Substitutions in a nanobody designed against a VOC domain-containing protein

The target, a VOC domain-containing protein from Bacteroidota: MAIELVNWVEIPVQNMVRARKFYEAVFEFSLADVEIDGVTYPCFPNKNDDGFSGALVQYDFTSPGRSGALVYFAASPDVATMLGRVLAAGGNIIRERTEIAPGFGYYALFEDSEGNTLALQGME

The starting nanobody: QVQLVESGGALVQPGGSLRLSCAASGFTFPILAGRWYRQAPGKEREWVAGMTYSNGYTSYEDSVKGRFTISRDDARNTVYLQMNSLKPEDTAVYYCNVYSRRNYWGQGTQVTVSS

A model of the two together, with the target as the first chain:
Amino acid sequence: MAIELVNWVEIPVQNMVRARKFYEAVFEFSLADVEIDGVTYPCFPNKNDDGFSGALVQYDFTSPGRSGALVYFAASPDVATMLGRVLAAGGNIIRERTEIAPGFGYYALFEDSEGNTLALQGME
Amino acid sequence: QVQLVESGGALVQPGGSLRLSCAASGFTFPILAGRWYRQAPGKEREWVAGMTYSNGYTSYEDSVKGRFTISRDDARNTVYLQMNSLKPEDTAVYYCNVYSRRNYWGQGTQVTVSS
Repeated sequence: MAIELVNWVEIPVQNMVRARKFYEAVFEFSLADVEIDGVTYPCFPNKNDDGFSGALVQYDFTSPGRSGALVYFAASPDVATMLGRVLAAGGNIIRERTEIAPGFGYYALFEDSEGNTLALQGME
Repeated sequence: QVQLVESGGALVQPGGSLRLSCAASGFTFPILAGRWYRQAPGKEREWVAGMTYSNGYTSYEDSVKGRFTISRDDARNTVYLQMNSLKPEDTAVYYCNVYSRRNYWGQGTQVTVSS
């Protein structure tokens, strides 16, 4: 049985209302509000839509930024299309669509509405 | 030097329409996206609508979908926001934002929706 190494991803935000608008526009879905210990988190669906893969968060021990772990979101339908949604929603390009290697697909780097550096990856 | 000049803000009654314009000039690098933001008194500036220049993709904040339309005129290098069925909650200063390797902002234009 394979072990899944990443159970959950959290994206720090400065302004939750602004961040929800950005991520809902880019991914074209509504984030689900989940209450955990009296705190409500906007959560990303997992791939089977039967649970959650992460959340937008506001903590005092982390903040939006350009350092640390780099999350690669799965691009849908493709990297160029999703990067366009990033631009329309007020994000910025750090790296345009770039081929990784033959057969390994494409990636791009962007800055979200909060100042985080993030990535898209897909086969197109 | 880069300039963004906004116009079209006015006082209008609920249910009315306005068209905002944002004339862009002085850009050396290609414009990749045009966007509109708004800021109501005592609130933070919020994204309203955006458009990519490459393929014309548009995106809107939920409360304005079906009422607002972002567009552009390439010959005049101008971004527009057509606002229909205006409501009092649309009252704000509206800002044009253009992305061309970095963000550029206009000065803002006041829209007031009141009886």

The site centers on two helical stretches of the target, one running from Arg18 to Ala25 and the other from Ala80 to Ala89. The second leads through a loop at Gly90 and Gly91 into a strand carrying Asn92 and Ile93. Both chains are numbered sequentially, without an antibody numbering scheme.

In the starting model, the nanobody uses its framework as well as its three CDR loops. Its Trp47 rests on target Ala25, Ala88 and Ala89, while its Glu44 and Glu46 form salt bridges with target Arg18 and Lys21. Every structure, gain, loss and tie described here is a computed estimate, not a measurement. All substitutions are in the nanobody, and each variant is built on and compared with the current lead, initially the starting design.

What happens when Arg35Asn and Tyr57Ile are made together? Arg35, in CDR1, hydrogen bonds to the backbone of target Leu87 and Gly91 and lies against Gly90. Tyr57, in CDR2, hydrogen bonds to target Glu28 and packs against Arg85 and Ala88. The modelled interaction gets much weaker, and the variant has no reliable placement on the target. Asparagine may be too short to reach the backbone that arginine holds, but this pair alone cannot show which substitution is responsible.

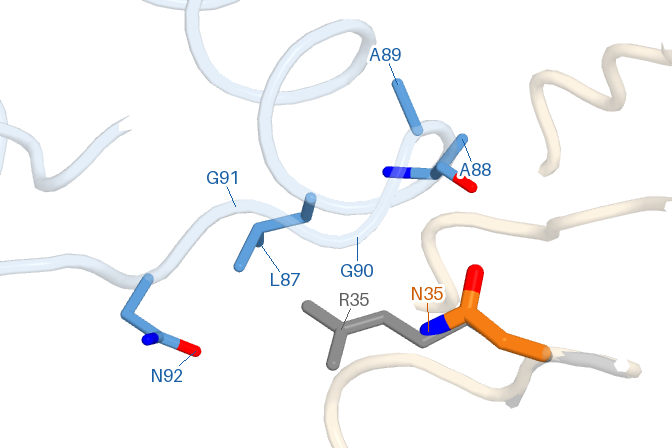
Arg35Asn overlaid on the earlier pose near target Leu87, Gly90 and Gly91, with the old side chain in gray, the new one in orange and target residues in blue. Throughout, dashed lines are the polar contacts of just the one model drawn; some don't hold up in repeat predictions, and the text doesn't count them.

How does Gly50His fare? Gly50, in CDR2, only grazes target Ala88. The variant is a far poorer predicted binder, with no dependable docked structure. Glycine has no side chain, so a likely explanation is that the target helix sits too close here to admit a ring.

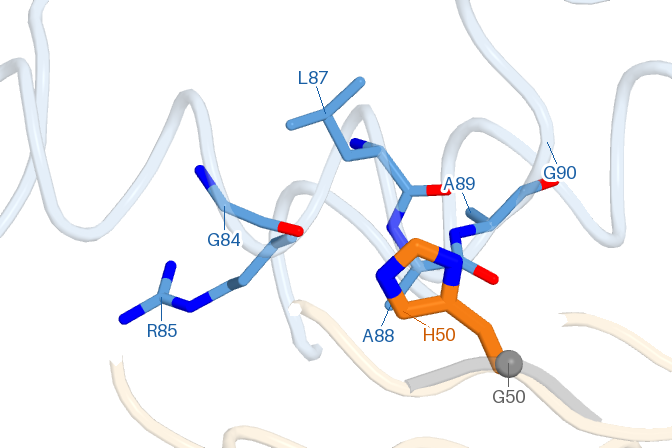
Gly50His overlaid on the earlier pose, beside target Gly84, Leu87 and Ala88.

What does Tyr99Pro do in CDR3? Tyr99 packs against target Leu87 and Asn92 and hydrogen bonds to the backbone of Ile93. The modelled interface deteriorates sharply, and the position of the nanobody becomes uncertain. Proline lacks the reach of tyrosine and also restricts the backbone, which may distort the base of the loop.

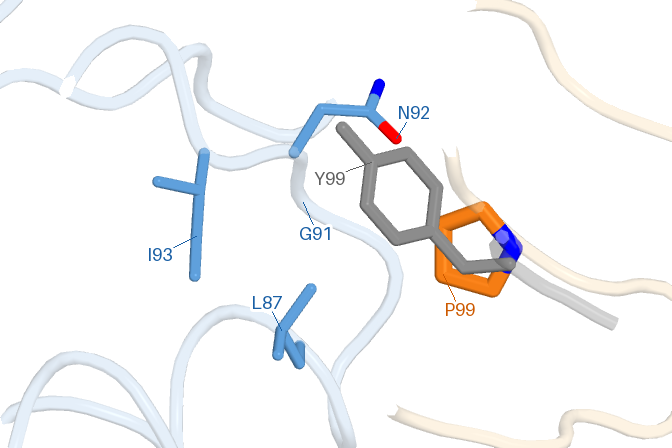
Tyr99Pro with target Leu87, Asn92 and Ile93.

What about Tyr57Ile on its own? Tyr57 supplies the hydrogen bond to target Glu28 and the packing against Arg85 and Ala88. This variant scores above the starting design in the predictions and becomes the current lead. Ile57 gives up the hydrogen bond and settles against target Thr81, Gly84 and Arg85. Nearby, the nanobody's Thr52 gains contact with target Leu87, and its Ser59 with target Ala88. A compact nonpolar side chain seems to let CDR2 fit the helix more snugly. The result also points to Arg35Asn as the likely problem in the first variant.

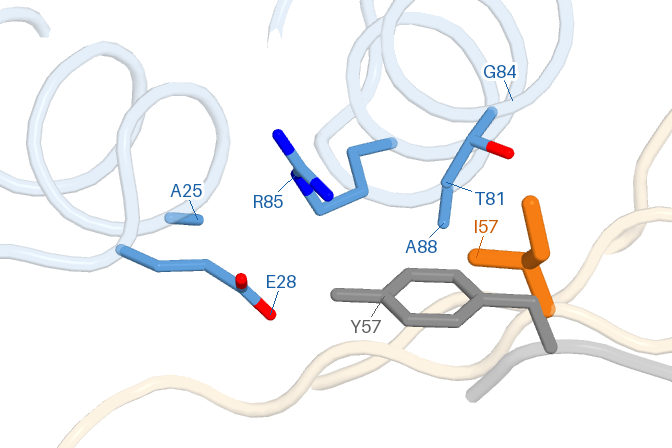
Tyr57Ile with target Glu28, Thr81, Gly84, Arg85 and Ala88.

What is the effect of Asn103Ile? Asn103, in CDR3, hydrogen bonds to target Asn92. The substitution is predicted to diminish binding greatly, and no trustworthy complex emerges. Isoleucine is similar in size, but its side chain cannot hydrogen bond, so the loss of the pairing between the two amides is a plausible cause.

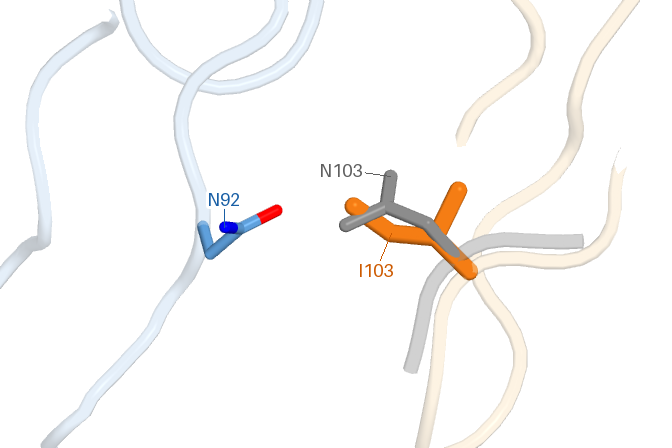
Asn103Ile overlaid on the earlier pose, next to target Asn92.

How does the pair Ala33Arg and Gly50Arg compare with the current lead? Ala33, in CDR1, packs against target Leu87, and Gly50 brushes target Ala88. The pair scores far below the lead, and the model cannot settle on a binding arrangement. Two long, charged side chains probably crowd a close, nonpolar contact, although their separate effects are unknown.

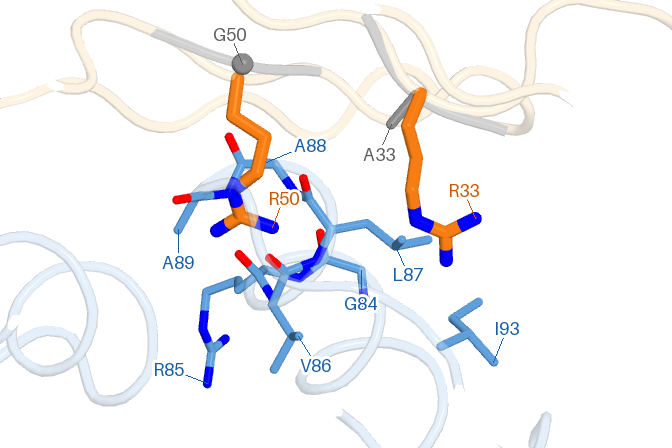
Ala33Arg and Gly50Arg overlaid on the earlier pose, along target Gly84 to Ala89.

What comes of Ser59Asp? In the current lead, this CDR2 serine lies against target Ala88. The modelled interaction becomes much weaker, leaving the docking in doubt. Burying a carboxylate against an alanine methyl group would cost it water and offer no partner in return, which may account for the drop.

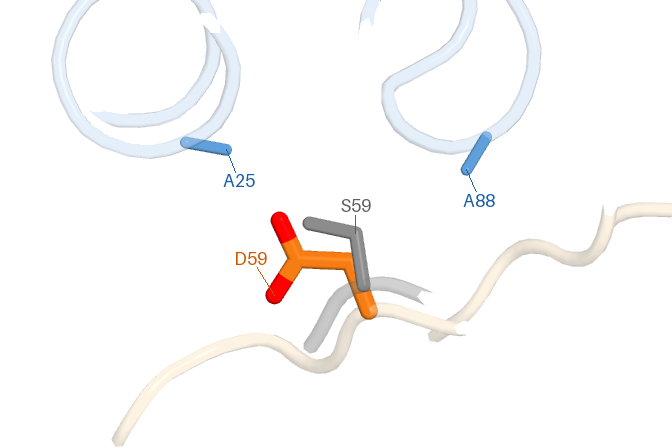
Ser59Asp with target Ala25 and Ala88.

And Gly50Leu, which puts a nonpolar side chain where glycine skims target Ala88? It gives a much poorer predicted binder with no convincing placement. Leucine would ordinarily suit an alanine neighbor. Since both leucine and histidine are disfavored as single substitutions, lack of room is a better explanation than polarity.

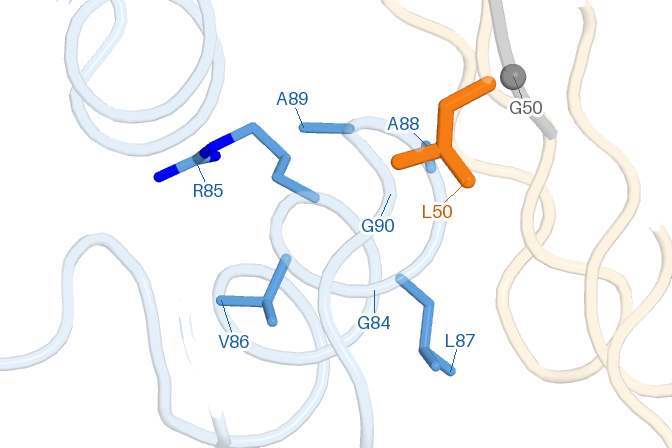
Gly50Leu overlaid on the earlier pose, facing target Gly84, Leu87 and Ala88.

What follows from combining Leu32Tyr with Gly50Ala? Leu32, in CDR1, makes faint contact with target Leu87 and Ile93, as Gly50 does with target Ala88. The modelled interface deteriorates severely, and no reliable complex is found. Even a methyl group may be too much at position 50, but the larger ring at position 32 could equally be responsible.

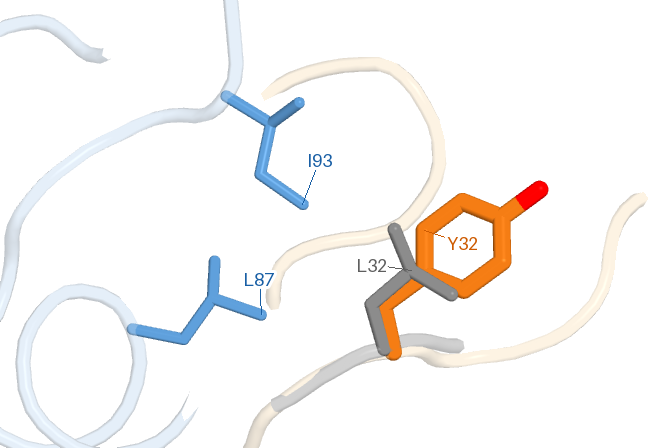
Leu32Tyr overlaid on the earlier pose, near target Leu87 and Ile93.

How does the design respond to Tyr99Thr? The tyrosine spans target Leu87, Asn92 and the backbone of Ile93. Predicted binding is greatly diminished. Thr99 keeps only a glancing contact with target Asn92. Elsewhere, the nanobody's Glu44 loses its salt bridge to target Arg18, and its Ser59 comes away from target Ala88. These distant losses suggest that the whole nanobody shifts, beyond the local loss of the ring.

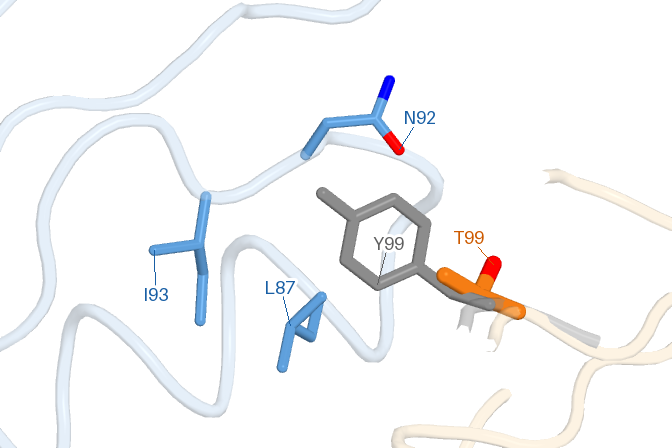
Tyr99Thr with target Leu87, Asn92 and Ile93.

What if Tyr99Phe accompanies Asn103Tyr? Both original residues touch target Asn92, and Tyr99 also reaches target Leu87 and Ile93. The variant scores well below the current lead, with no well-defined binding geometry. One substitution removes a hydroxyl and the other swaps a small amide for a bulky ring. Either might disturb the hydrogen bonds to the target strand, so phenylalanine cannot be judged separately.

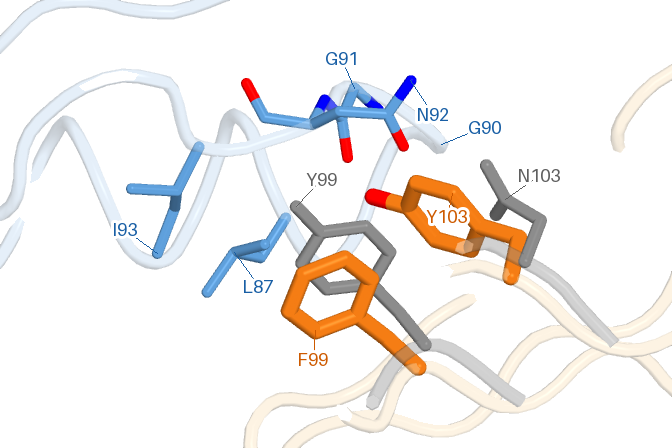
Tyr99Phe and Asn103Tyr overlaid on the earlier pose, beside target Leu87, Asn92 and Ile93.

What does Ala33Ile do to the spot where alanine meets target Leu87? The modelled interaction gets far weaker, and the nanobody's placement is no longer dependable. Isoleucine keeps the contact nonpolar but adds three carbons and a branch near the backbone. The alanine probably already fills the available space.

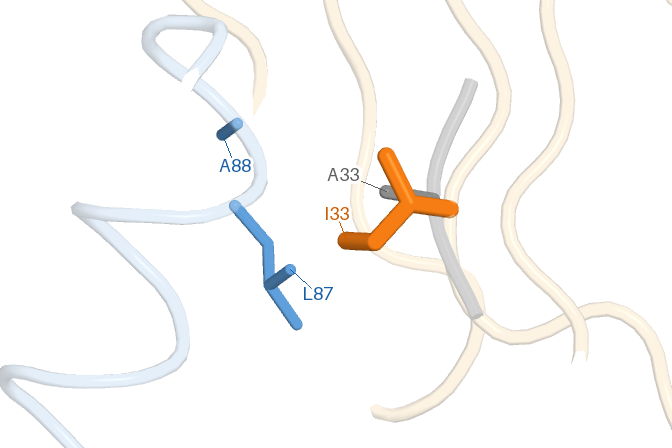
Ala33Ile with target Leu87 and Ala88.

How do Phe29Ser in CDR1 and Arg102Gly in CDR3 fare together? Neither original residue has a consistent contact with the target. The variant is a better predicted binder and becomes the current lead, carrying both substitutions along with Tyr57Ile. The new residues make no lasting target contact either, and the nanobody's Ser59 loses its packing against target Ala88. The contacts therefore do not explain the gain. A change in loop shape or charge is possible, and neither substitution can be credited alone.

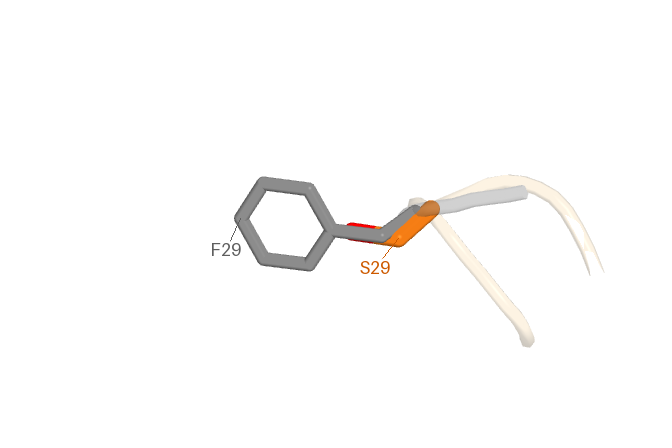
Phe29Ser, with no target residue close enough to be drawn.

What happens with Arg35His? Arg35 lies over target Gly90 and hydrogen bonds to the backbone of Leu87 and Gly91. The modelled interface deteriorates greatly, with no credible docked arrangement. Backbone carbonyls at the end of a helix are good partners for the long, positive arginine side chain. Histidine, like the asparagine tried earlier, is shorter and usually uncharged, and probably cannot bridge the same groups.

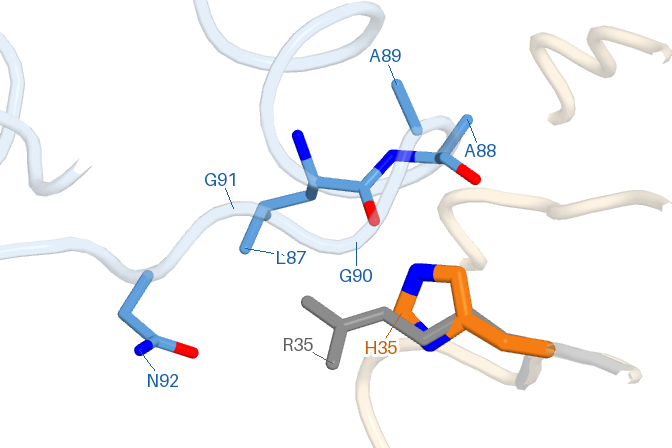
Arg35His overlaid on the earlier pose, near target Leu87, Gly90 and Gly91.

What about Asn103Glu, at the residue that hydrogen bonds to target Asn92? The substitution is predicted to diminish binding sharply, and the structure of the complex is left uncertain. Glutamate can accept hydrogen bonds, but it is longer, charged and unable to donate one from its side chain. Together with the isoleucine result, this suggests that the position needs something close to the size and neutral amide of asparagine.

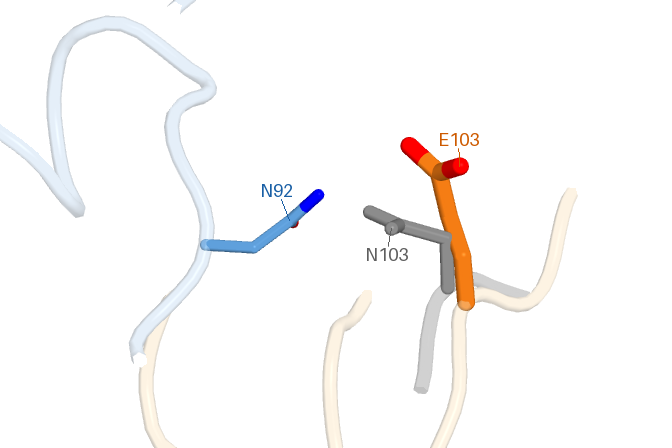
Asn103Glu overlaid on the earlier pose, next to target Asn92.

How do Ala33Ile and Tyr99Pro behave in combination? Both original residues pack against target Leu87, and Tyr99 also engages target Asn92 and Ile93. The result is a far poorer predicted binder that lacks a reliable placement. Each substitution was strongly disfavored alone, and there is no sign that added bulk at position 33 makes up for the missing ring.

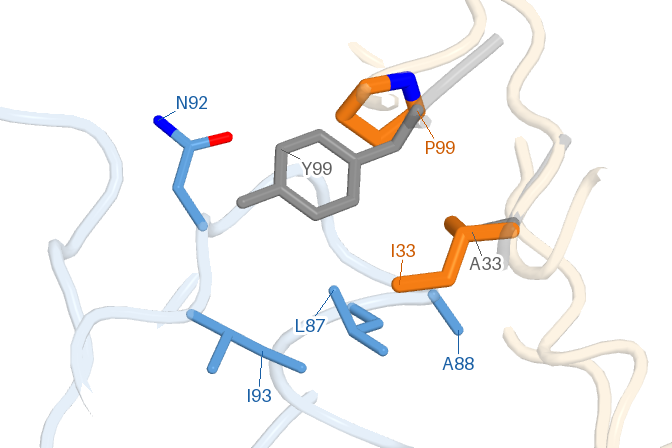
Ala33Ile and Tyr99Pro overlaid on the earlier pose, with target Leu87, Ala88, Asn92 and Ile93.

What does a charge reversal, Arg101Asp, do in CDR3? Arg101 has no persistent contact with the target. The substitution is predicted to boost binding, and it is kept in the current lead. Asp101 has no regular target partner either, so direct contacts offer no explanation. Longer-range electrostatics or the preferred shape of the loop may be involved.

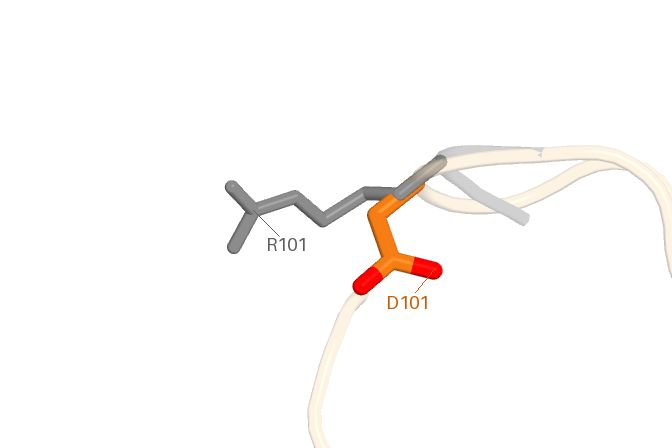
Arg101Asp, with no target residue close enough to be drawn.

How does Tyr99Gln compare? In the current lead, the tyrosine still packs against target Leu87 and Asn92 and bonds to the backbone of Ile93. The modelled interaction gets much weaker. Gln99 only brushes target Leu87, Gly91 and Asn92, and the hydrogen bond is gone. Its flexible amide apparently does not reproduce the fit of tyrosine.

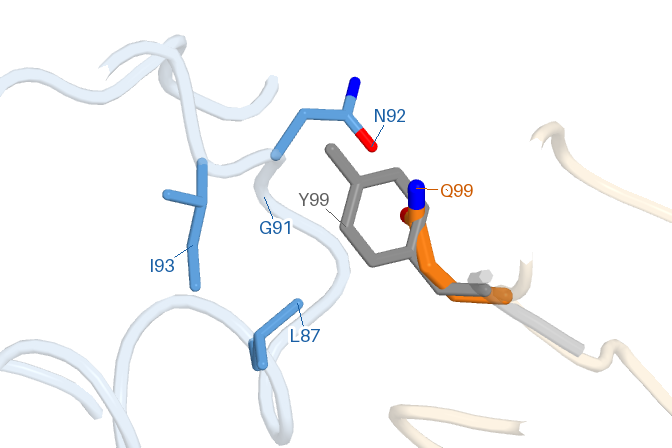
Tyr99Gln with target Leu87, Gly91, Asn92 and Ile93.

And Tyr99Ser, which replaces the same ring lying across target Leu87, Asn92 and Ile93? The predicted binding is about unchanged, and the current lead keeps its tyrosine. Ser99 touches target Leu87 and Asn92 only lightly and lacks the hydrogen bond to Ile93. Loss of the tyrosine contacts therefore cannot fully explain the large drops with proline, threonine and glutamine. Serine may be small enough to avoid an awkward fit, but the contacts do not settle why it is tolerated.

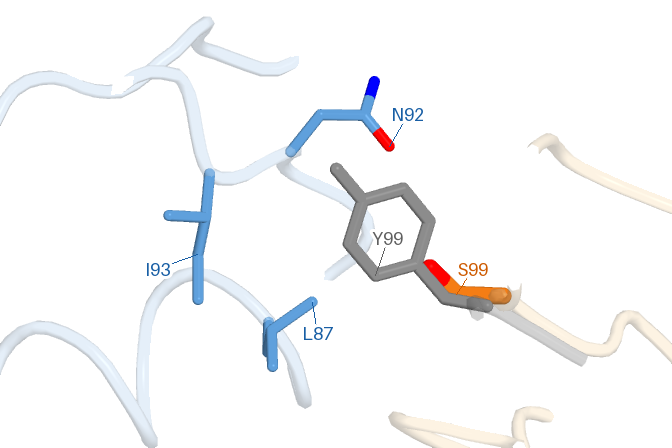
Tyr99Ser with target Leu87, Asn92 and Ile93.

The best design overall carries Phe29Ser, Tyr57Ile, Arg101Asp and Arg102Gly. It is a far better predicted binder than the starting nanobody, and its interface is modelled with confidence.

Its sequence: QVQLVESGGALVQPGGSLRLSCAASGFTSPILAGRWYRQAPGKEREWVAGMTYSNGITSYEDSVKGRFTISRDDARNTVYLQMNSLKPEDTAVYYCNVYSDGNYWGQGTQVTVSS

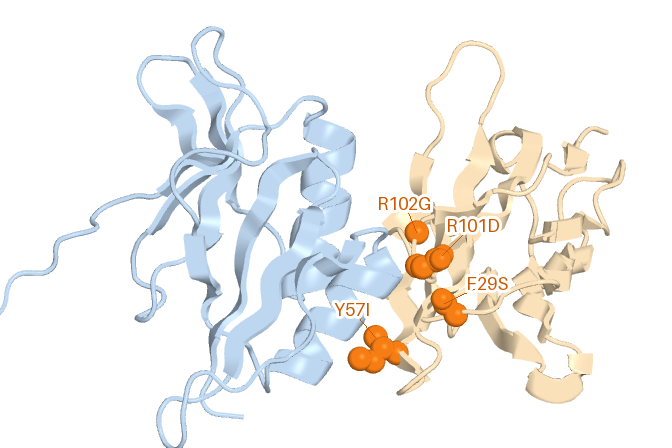
The whole final complex, with the target in pale blue, the nanobody in pale orange and the side chains that differ from the start as orange spheres.

What, then, does this target want from a binder? The predictions favor a close fit along the target helix from Thr81 to Ala89. That means a compact nonpolar isoleucine at nanobody position 57, alanine at 33 and glycine at 50, with Thr52 and Trp47 adding packing. Extra bulk at 33 or 50 and aspartate at 59 are best avoided.

Where the helix turns into the strand, the predictions favor specific hydrogen bonds: the nanobody's Arg35 to the backbone of target Leu87 and Gly91, and its Asn103 to target Asn92. Tyrosine at nanobody position 99 makes the fullest contacts of the residues tried there. Serine does about as well in the predictions, while proline, threonine and glutamine are disfavored.

The framework's Glu44, Glu46 and Glu61 pair with target Arg18 and Lys21 in the final model, and its Asp62 remains near the like-charged target Glu24, but none of these positions was varied. Away from direct contact, the predictions favor aspartate over arginine at nanobody position 101, and Ser29 with Gly102 as a pair, for reasons the contacts leave open.